Mutations in a nanobody against a Betaproteobacteria transmembrane protein

Target, a transmembrane protein from Betaproteobacteria (possibly one domain of it): MPSTHLLDTIALPAGMIWQDEFDWSPAVSAQDYSVTGALIIDAGLRQAGRPITLSANDTRGWSGMTRTKVQALRALAAVPGATYPLQLADGRSFTVAFRPGDEPITARQLWDRELPPADWPYIVTLRLIEI

Starting nanobody, numbered sequentially along the chain: QVQLQESGGGLVQAGGSLRLSCAASGSVSSISWTGWYRQAPGKQRELVAVISSGESDYADSVKGRFTISRDNAKNTVYLQMDSLRPEDTAVYYCNAESDDPNLPDYWGQGTQVTVSS

Predicted structure:
């Protein structure tokens, strides 16, 4: 059987990709210039808040995710303040929340249909954040 | 658990026909079919035809040439491929998802279709 990602108890297709895996660094810095023009770099470490954006890229494949599974994910996202275990298909584990803001989940039909059945395929992006 | 087995692939001349079958076994009452996919060498897997609760649709590249159908008594989904072209050469996979969102989707191992010119 193919490996899968697991968010809480919901199985996600292993073909979903961590889009921003390497876009974030715990080391942060800010730069500025002194009044004499010297470059000043301040650096520190972030303590949490690593983004985990999982998506299927429609130009490279499909997610295999039906409307029913999208609705189950929406129900998790609707619980205020909740955190959930995330296990990636490669075995790495995180504690996550749905990313704050307007769009923790975006889902569009693979092929548009006015009244899609429960098993119609969707392309899904999940925007999570490590707690 | 559900097992999917594709069959019916092979070598065919351009303009010919093949019928692919995808038979499900195991806990078959708890699955929803999604459809047929294909993957040509060096390309991404693409959805070819979808079947869902008595509705079907097709990628533009195969519309009018391919027909997806379902036999509930045999727990089998078919892909009738007519007017085959060399660009239809690929490994064809069927896919089903469990009605339980906690369970993974199911894939067959694929069947090779080769269309010679």
């Amino acid at each position: 059987m193919p490996s899968t990602h697991l968010l809480d108890t919901i199985a996600l297709p292993a073909g979903m990709i961590w889009q921003d895996e390497f876009d974030w660094s715990p080391a942060v810095s800010a730069q500025d210039y002194s009044v004499t023009g010297a470059l000043i770099i301040d650096a520190g470490l972030r303590q949490a808040g690593r983004p985990i954006t999982l998506s299927a890229n429609d130009t490279r494949g499909w997610s295999g995710m039906t409307r029913t599974k999208v609705q189950a994910l929406r129900a998790l996202a609707a619980v205020p303040g909740a955190t959930y275990p995330l296990q990636l298909a490669d075995g790495r584990s995180f504690t996550v929340a749905f990313r704050p803001g307007d769009e923790p989940i975006t889902a569009r039909q693979l092929w548009d249909r006015e009244l899609p059945p429960a098993d119609w395929p969707y392309i899904v992006t999940l925007r999570l954040i490590e707690i | 658990q559900v097992q999917l087995q594709e069959s019916g692939g092979g070598l065919v001349q351009a303009g010919g026909s093949l019928r692919l079958s995808c038979a499900a076994s195991g806990s078959v009452s708890s699955i929803s079919w999604t459809g047929w996919y294909r993957q040509a060498p060096g390309k991404q897997r693409e959805l070819v035809a979808v079947i869902s609760s008595g509705e079907s649709d097709y990628a533009d590249s195969v519309k009018g040439r391919f027909t997806i159908s379902r036999d509930n008594a045999k727990n089998t989904v078919y892909l009738q491929m007519d007017s085959l072209r060399p660009e239809d050469t690929a490994v064809y996979y069927c896919n089903a998802e469990s009605d339980d969102p906690n369970l993974p989707d199911y894939w067959g191992q694929g069947t090779q279709v080769t269309v010679s010119s």

All structures and binding effects described here were computed, and none was measured.

1. Ser32Gly, Trp33Tyr, Asn102Thr and Asp105Glu together gave a predicted gain over the starting design. In CDR1, Trp33 had only grazed target Asp119, whereas Tyr33 lay against target Trp62, Met65, Thr66 and Pro121 and hydrogen-bonded to the backbone of Gly64 and Met65. Gly32 gave up most of the serine's contact with target Asp119. In CDR3, Thr102 stayed against target Thr9 without the asparagine's hydrogen bond, and the longer Glu105 reached target Pro13. Tyrosine, a ring with a polar tip, offered the most visible explanation, although no mutation was tested alone. This mutant became the reference.

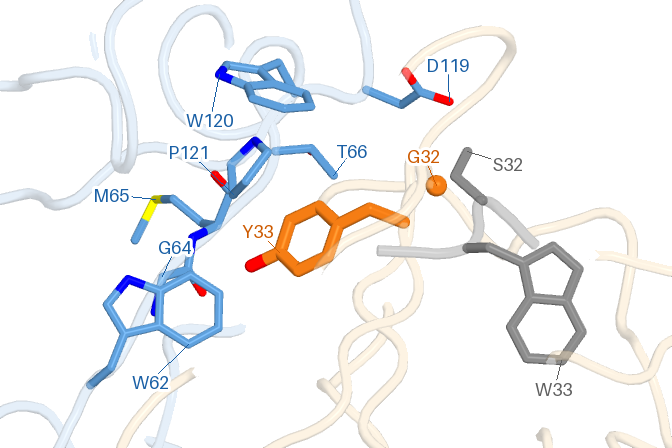
Binder mutations Trp33Tyr and Ser32Gly near target Trp62, Gly64, Met65, Thr66, Asp119 and Pro121, with old side chains gray, new ones orange and target residues blue. In every panel, a dashed line is a polar contact in that particular model; the text follows the consensus of the predictions, so the two can differ.

2. With Asp99Asn alone, predicted binding was improved. Asp99 in CDR3 had placed its negative charge close to that of target Asp119. Asparagine, similar in size but neutral, settled against that residue, so the gain probably came from relieving repulsion. Asn99 was carried into the new reference.

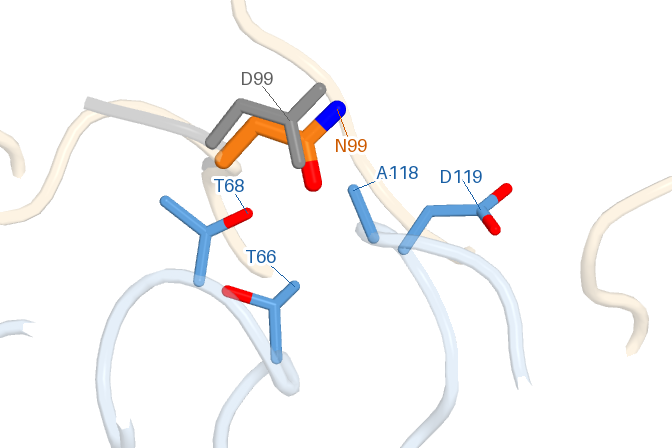
Binder mutation Asp99Asn with target Thr66, Thr68, Ala118 and Asp119.

3. The mutant carrying Tyr33Asp, Ser98Ala, Pro104Lys and Glu105Asp was much less likely to bind, by the model. It could not be placed reliably on the target, so its contacts were unknown. In the reference, Ser98 had made a backbone hydrogen bond to target Thr66, and Pro104 and Glu105 had rested on target Thr4 and Pro13, respectively. Exchanging the Tyr33 ring for a short, charged side chain was a plausible cause, but the four mutations could not be separated. None was kept.

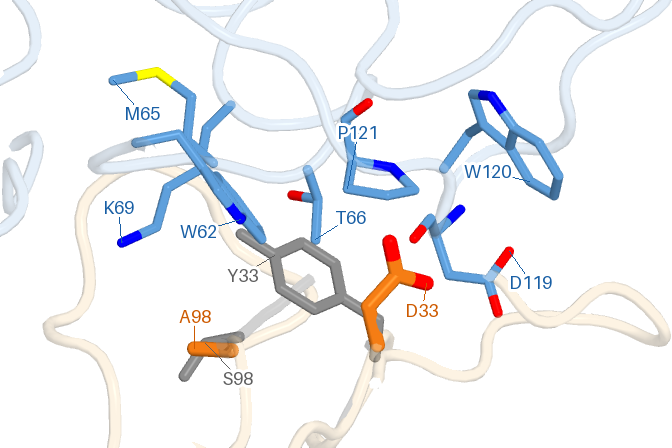
Binder mutations Tyr33Asp and Ser98Ala, laid onto the reference pose, with target Trp62, Met65, Thr66, Lys69, Asp119 and Pro121.

4. Ser52Ala with Leu103Phe left predicted binding essentially unchanged. In CDR2, Ser52 had hydrogen-bonded to the backbone of target Asp119 and leaned on Trp120. Alanine lost that bond but fitted against target Trp120 and Pro121, perhaps an even trade of polar for nonpolar contact. Phe103 retained the leucine's hydrogen bond to target Lys69, which used the binder's backbone, and the ring added no contact. The reference stayed as it was.

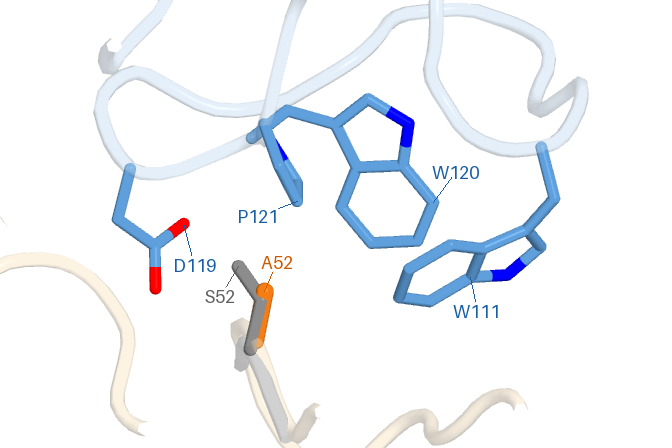
Binder mutation Ser52Ala with target Trp111, Asp119, Trp120 and Pro121.

5. Combining Gly32Ala, Tyr33Leu, Ser98His and Pro101Leu produced a large predicted loss. Leu33 touched target Thr66, Asp119 and Pro121, but had no hydroxyl to bond with the backbone of Gly64 and Met65. His98 lost the hydrogen bond to target Thr66. Leu101 kept the backbone pairing with target Ala11, yet met Lys69 in place of the proline's partners Ile10, Thr68 and Ala72. Ala32, like the glycine, made only faint contact. The damage may have been spread over several sites, and the mutant was dropped.

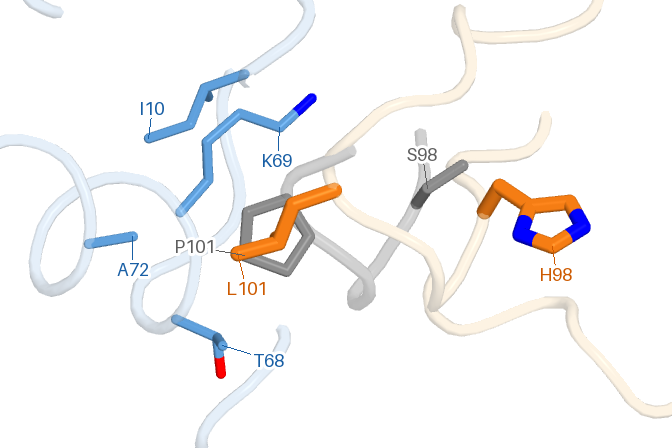
Binder mutations Pro101Leu and Ser98His with target Ile10, Thr68, Lys69 and Ala72.

6. Predicted binding was reduced by Ser53Asn. Ser53 in CDR2 had hydrogen-bonded to target Asp119 through its backbone as well as its side chain. Asn53 lost this bonding and merely brushed target Pro117. Although asparagine can also donate hydrogen bonds, it apparently lacked the geometry that the small hydroxyl provided here. The reference kept serine.

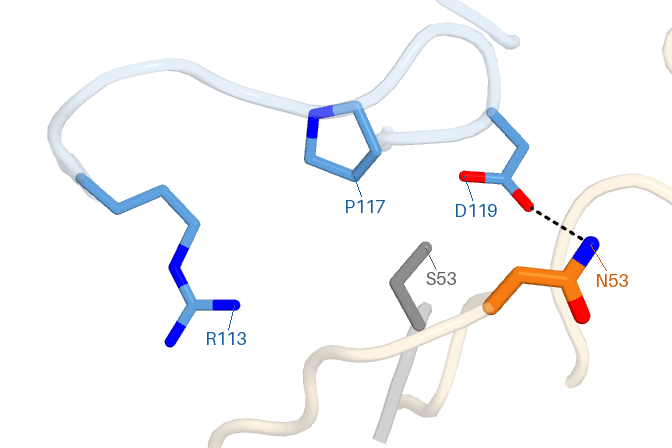
Binder mutation Ser53Asn with target Arg113, Pro117 and Asp119.

7. Gly32Ser, Ser52Ala, Asn99Asp and Glu105Asp came out far behind in the prediction. Ser32 regained contact with target Asp119, while Asp99 left that residue and only skimmed Thr68, as might be expected if the two acids repelled. Ala52 made just light contacts, and Asp105 still reached target Pro13. Binder Tyr33 and Glu97, though unmutated, both lost their hold on target Met65. The restored charge at position 99 was a likely contributor, given mutant 2. The reference was retained.

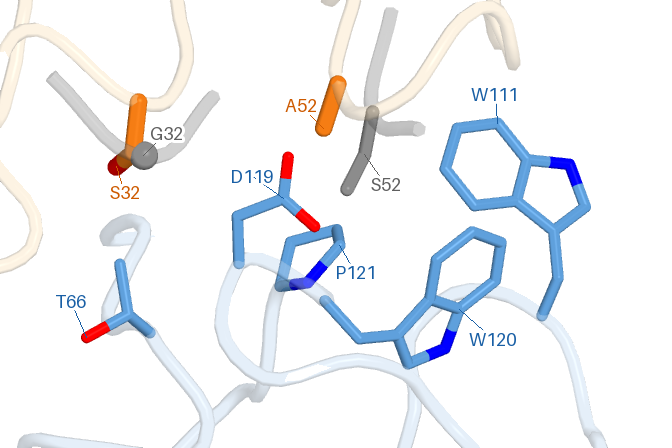
Binder mutations Ser52Ala and Gly32Ser with target Thr66, Trp111, Asp119, Trp120 and Pro121.

8. For Tyr33Arg, Ser52Gly, Ser56Tyr and Asn99Gln, predicted binding was greatly reduced. The model found no dependable arrangement of the complex. The mutations removed the Tyr33 ring and the Ser52 hydroxyl, lengthened the side chain beside target Asp119, and added bulk where Ser56 had scarcely met target Trp111. With no new contacts to inspect, the cause stayed open, and the set was discarded.

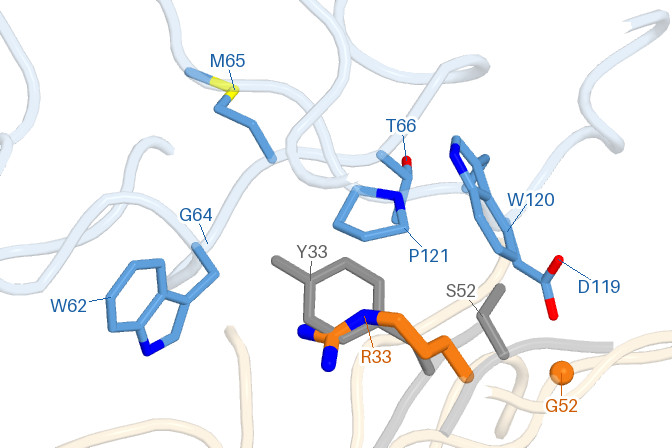
Binder mutations Tyr33Arg and Ser52Gly with target Trp62, Gly64, Met65, Thr66, Asp119, Trp120 and Pro121.

9. Ser52Ala paired with Asp100Thr came out ahead in the prediction. As in mutant 4, Ala52 exchanged the hydrogen bond to the target Asp119 backbone for a fit against Trp120 and Pro121. In CDR3, Thr100 was as marginal a neighbor of target Lys69 as Asp100 had been. The contrast with mutant 4 hinted that Thr100 helped, but the contacts did not show how, and neither mutation was tested alone. Both entered the new reference.

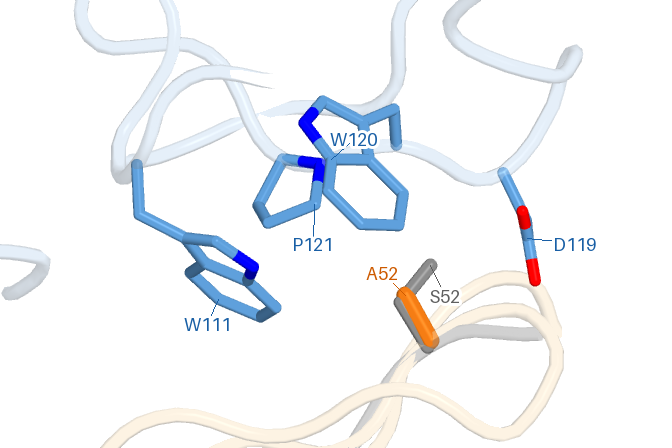
Binder mutation Ser52Ala beside target Trp111, Asp119, Trp120 and Pro121.

10. Ser53Ala, Glu97Asp, Asn99Arg and Thr102Val resulted in a predicted loss. Ala53 no longer hydrogen-bonded to target Asp119. The shorter Asp97 kept the salt bridge to target Lys69 and bonded to the Thr66 backbone, but did not reach Met65. Val102 sat against target Thr9 as threonine had. Arg99 formed a new salt bridge with target Asp119, so an attractive charge pair did not guarantee a better mutant. Losing Ser53, already costly in mutant 6, may have outweighed it. The reference was unchanged.

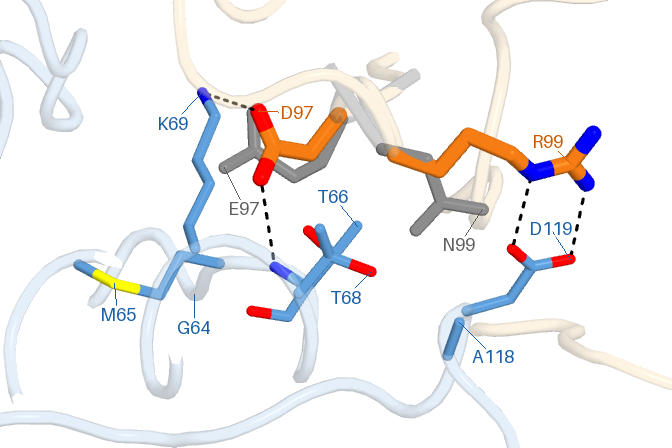
Binder mutations Glu97Asp and Asn99Arg with target Met65, Thr66, Lys69 and Asp119.

11. With Gly32Ser, Asn99Asp, Thr102Ile and Glu105Asp, the nanobody was far less likely to bind, by the model. Ser32 again met target Asp119, and Asp99 again lost it. Ile102 preserved the contact with target Thr9, while Asp105 only grazed Pro13 and Ala14. Binder Tyr33 and Glu97 no longer lay against target Met65, and Ser98 lost its bond to Thr66. The mutations thus seemed to loosen the neighboring interface, and none was adopted.

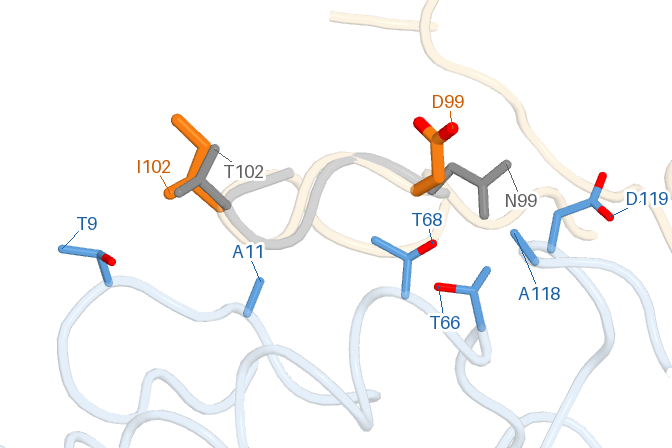
Binder mutations Asn99Asp and Thr102Ile with target Thr9, Ala11, Thr66, Thr68 and Asp119.

12. The single mutation Pro101Gly caused a large predicted loss. The proline ring in CDR3 had nestled among target Ile10, Thr68 and Ala72. Glycine kept the backbone hydrogen bond with target Ala11 but lost the ring's contacts, and it probably made the loop more flexible too. Since leucine had also missed these partners in mutant 5, the site seemed to suit proline's compact shape in particular. Pro101 stayed in the reference.

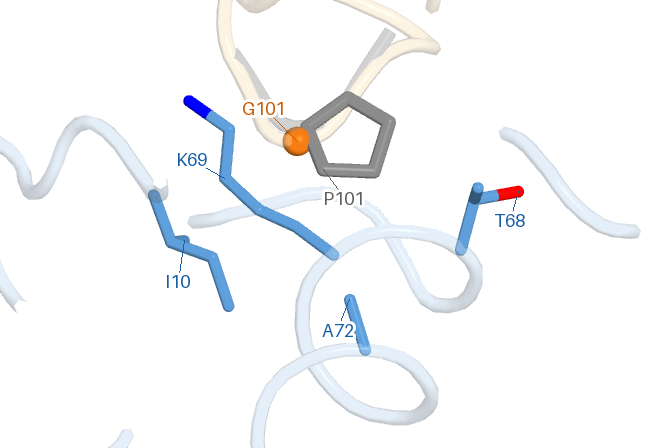
Binder mutation Pro101Gly with target Ile10, Thr68, Lys69 and Ala72.

13. Tyr33Arg together with Glu105Asp fell far behind the reference in the prediction. Of the tyrosine's target partners, Arg33 retained only Pro121, and Asp105 made no lasting contact. Binder Ser98 and Asn99 also lost their contacts with target Thr66 and Asp119, respectively. New contacts from binder Leu47 to target Trp111 and from binder Glu97 to the target Thr66 backbone did not compensate. A flexible, charged chain appeared a poor substitute for the ring, though Asp105 may have shared the blame. Neither mutation was kept.

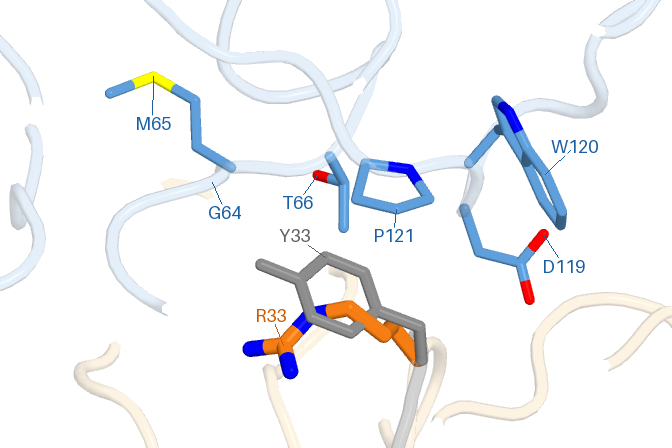
Binder mutation Tyr33Arg with target Gly64, Met65, Thr66, Asp119 and Pro121.

14. Predicted binding dropped sharply with Val28Thr, Gly32Ser, Asn99Asp and Glu105Asp. Position 28 in CDR1 had no stable target contact before or after. Ser32 returned to target Asp119, Asp99 lightly touched Thr66 and Thr68, and Asp105 had little hold on Pro13. Binder Glu97 lost its packing against target Lys69, and Ser98 its bond to Thr66. Mutants 7 and 11 had the same three reversions and also fared badly, which implicated that set more than Thr28. The reference stood.

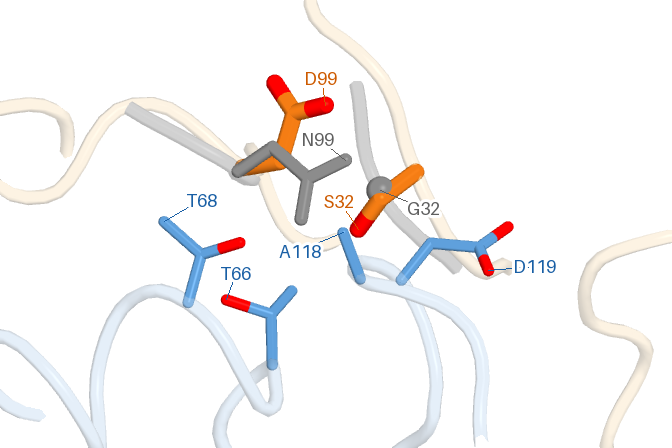
Binder mutations Asn99Asp and Gly32Ser with target Thr66, Thr68, Ala118 and Asp119.

15. Val50Met, Asp57Ile, Glu97Phe and Glu105Phe led to a large predicted loss. Met50 added target Leu110 to the valine's contact with Trp111, and Phe105 remained on target Pro13. Ile57 still touched target Trp111 but gave up the salt bridge to Arg60. Phe97 met only target Gly64, losing Met65, Thr66 and the salt bridge to Lys69. The extra hydrophobic surface probably could not replace these charge pairs, and the mutant was set aside.

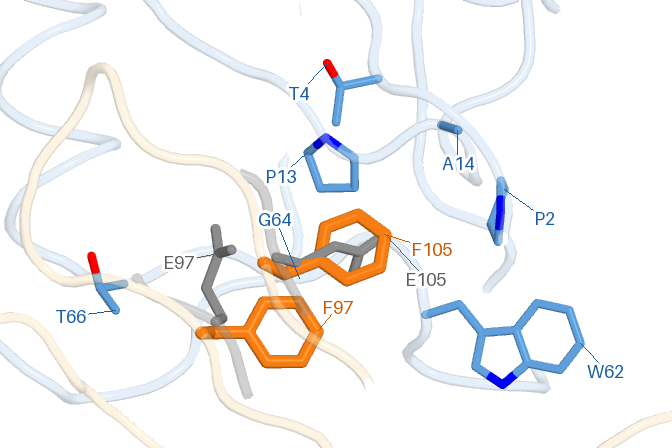
Binder mutations Glu97Phe and Glu105Phe with target Thr4, Pro13, Trp62, Gly64 and Thr66.

Mutant 9 was the best design overall, far ahead of the start in the prediction and with a confidently modelled interface. It carried Ser32Gly, Trp33Tyr, Ser52Ala, Asp99Asn, Asp100Thr, Asn102Thr and Asp105Glu.

Final nanobody: QVQLQESGGGLVQAGGSLRLSCAASGSVSSIGYTGWYRQAPGKQRELVAVIASGESDYADSVKGRFTISRDNAKNTVYLQMDSLRPEDTAVYYCNAESNTPTLPEYWGQGTQVTVSS

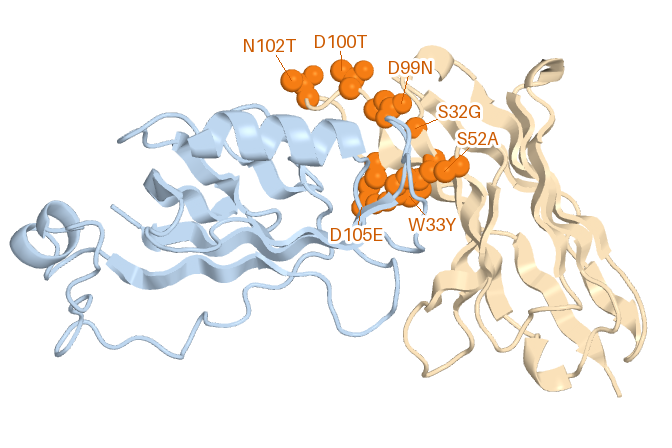
The whole final complex, with the target pale blue, the binder pale orange and the side chains that differ from the start as orange spheres.

For this target, single mutations gave the clearest guidance. The predictions favored proline at binder position 101 against target Ile10, Thr68 and Ala72, and a small hydroxyl at 53 and a neutral amide at 99 beside target Asp119. Combined mutations supported tyrosine at 33, for its ring and its bonds to the target Gly64 and Met65 backbone. They also supported acids at 57 and 97 opposite target Arg60 and Lys69, and glutamate at 105 reaching target Pro13. Binder Tyr37, Val50 and Ala52 covered target Trp62, Trp111 and Trp120, respectively, and binder Glu55 paired with target Arg113. The predictions disfavored an acid at 99, glycine at 101 and asparagine at 53 and, less directly, replacing Tyr33 or trading the salt bridges for hydrophobic bulk.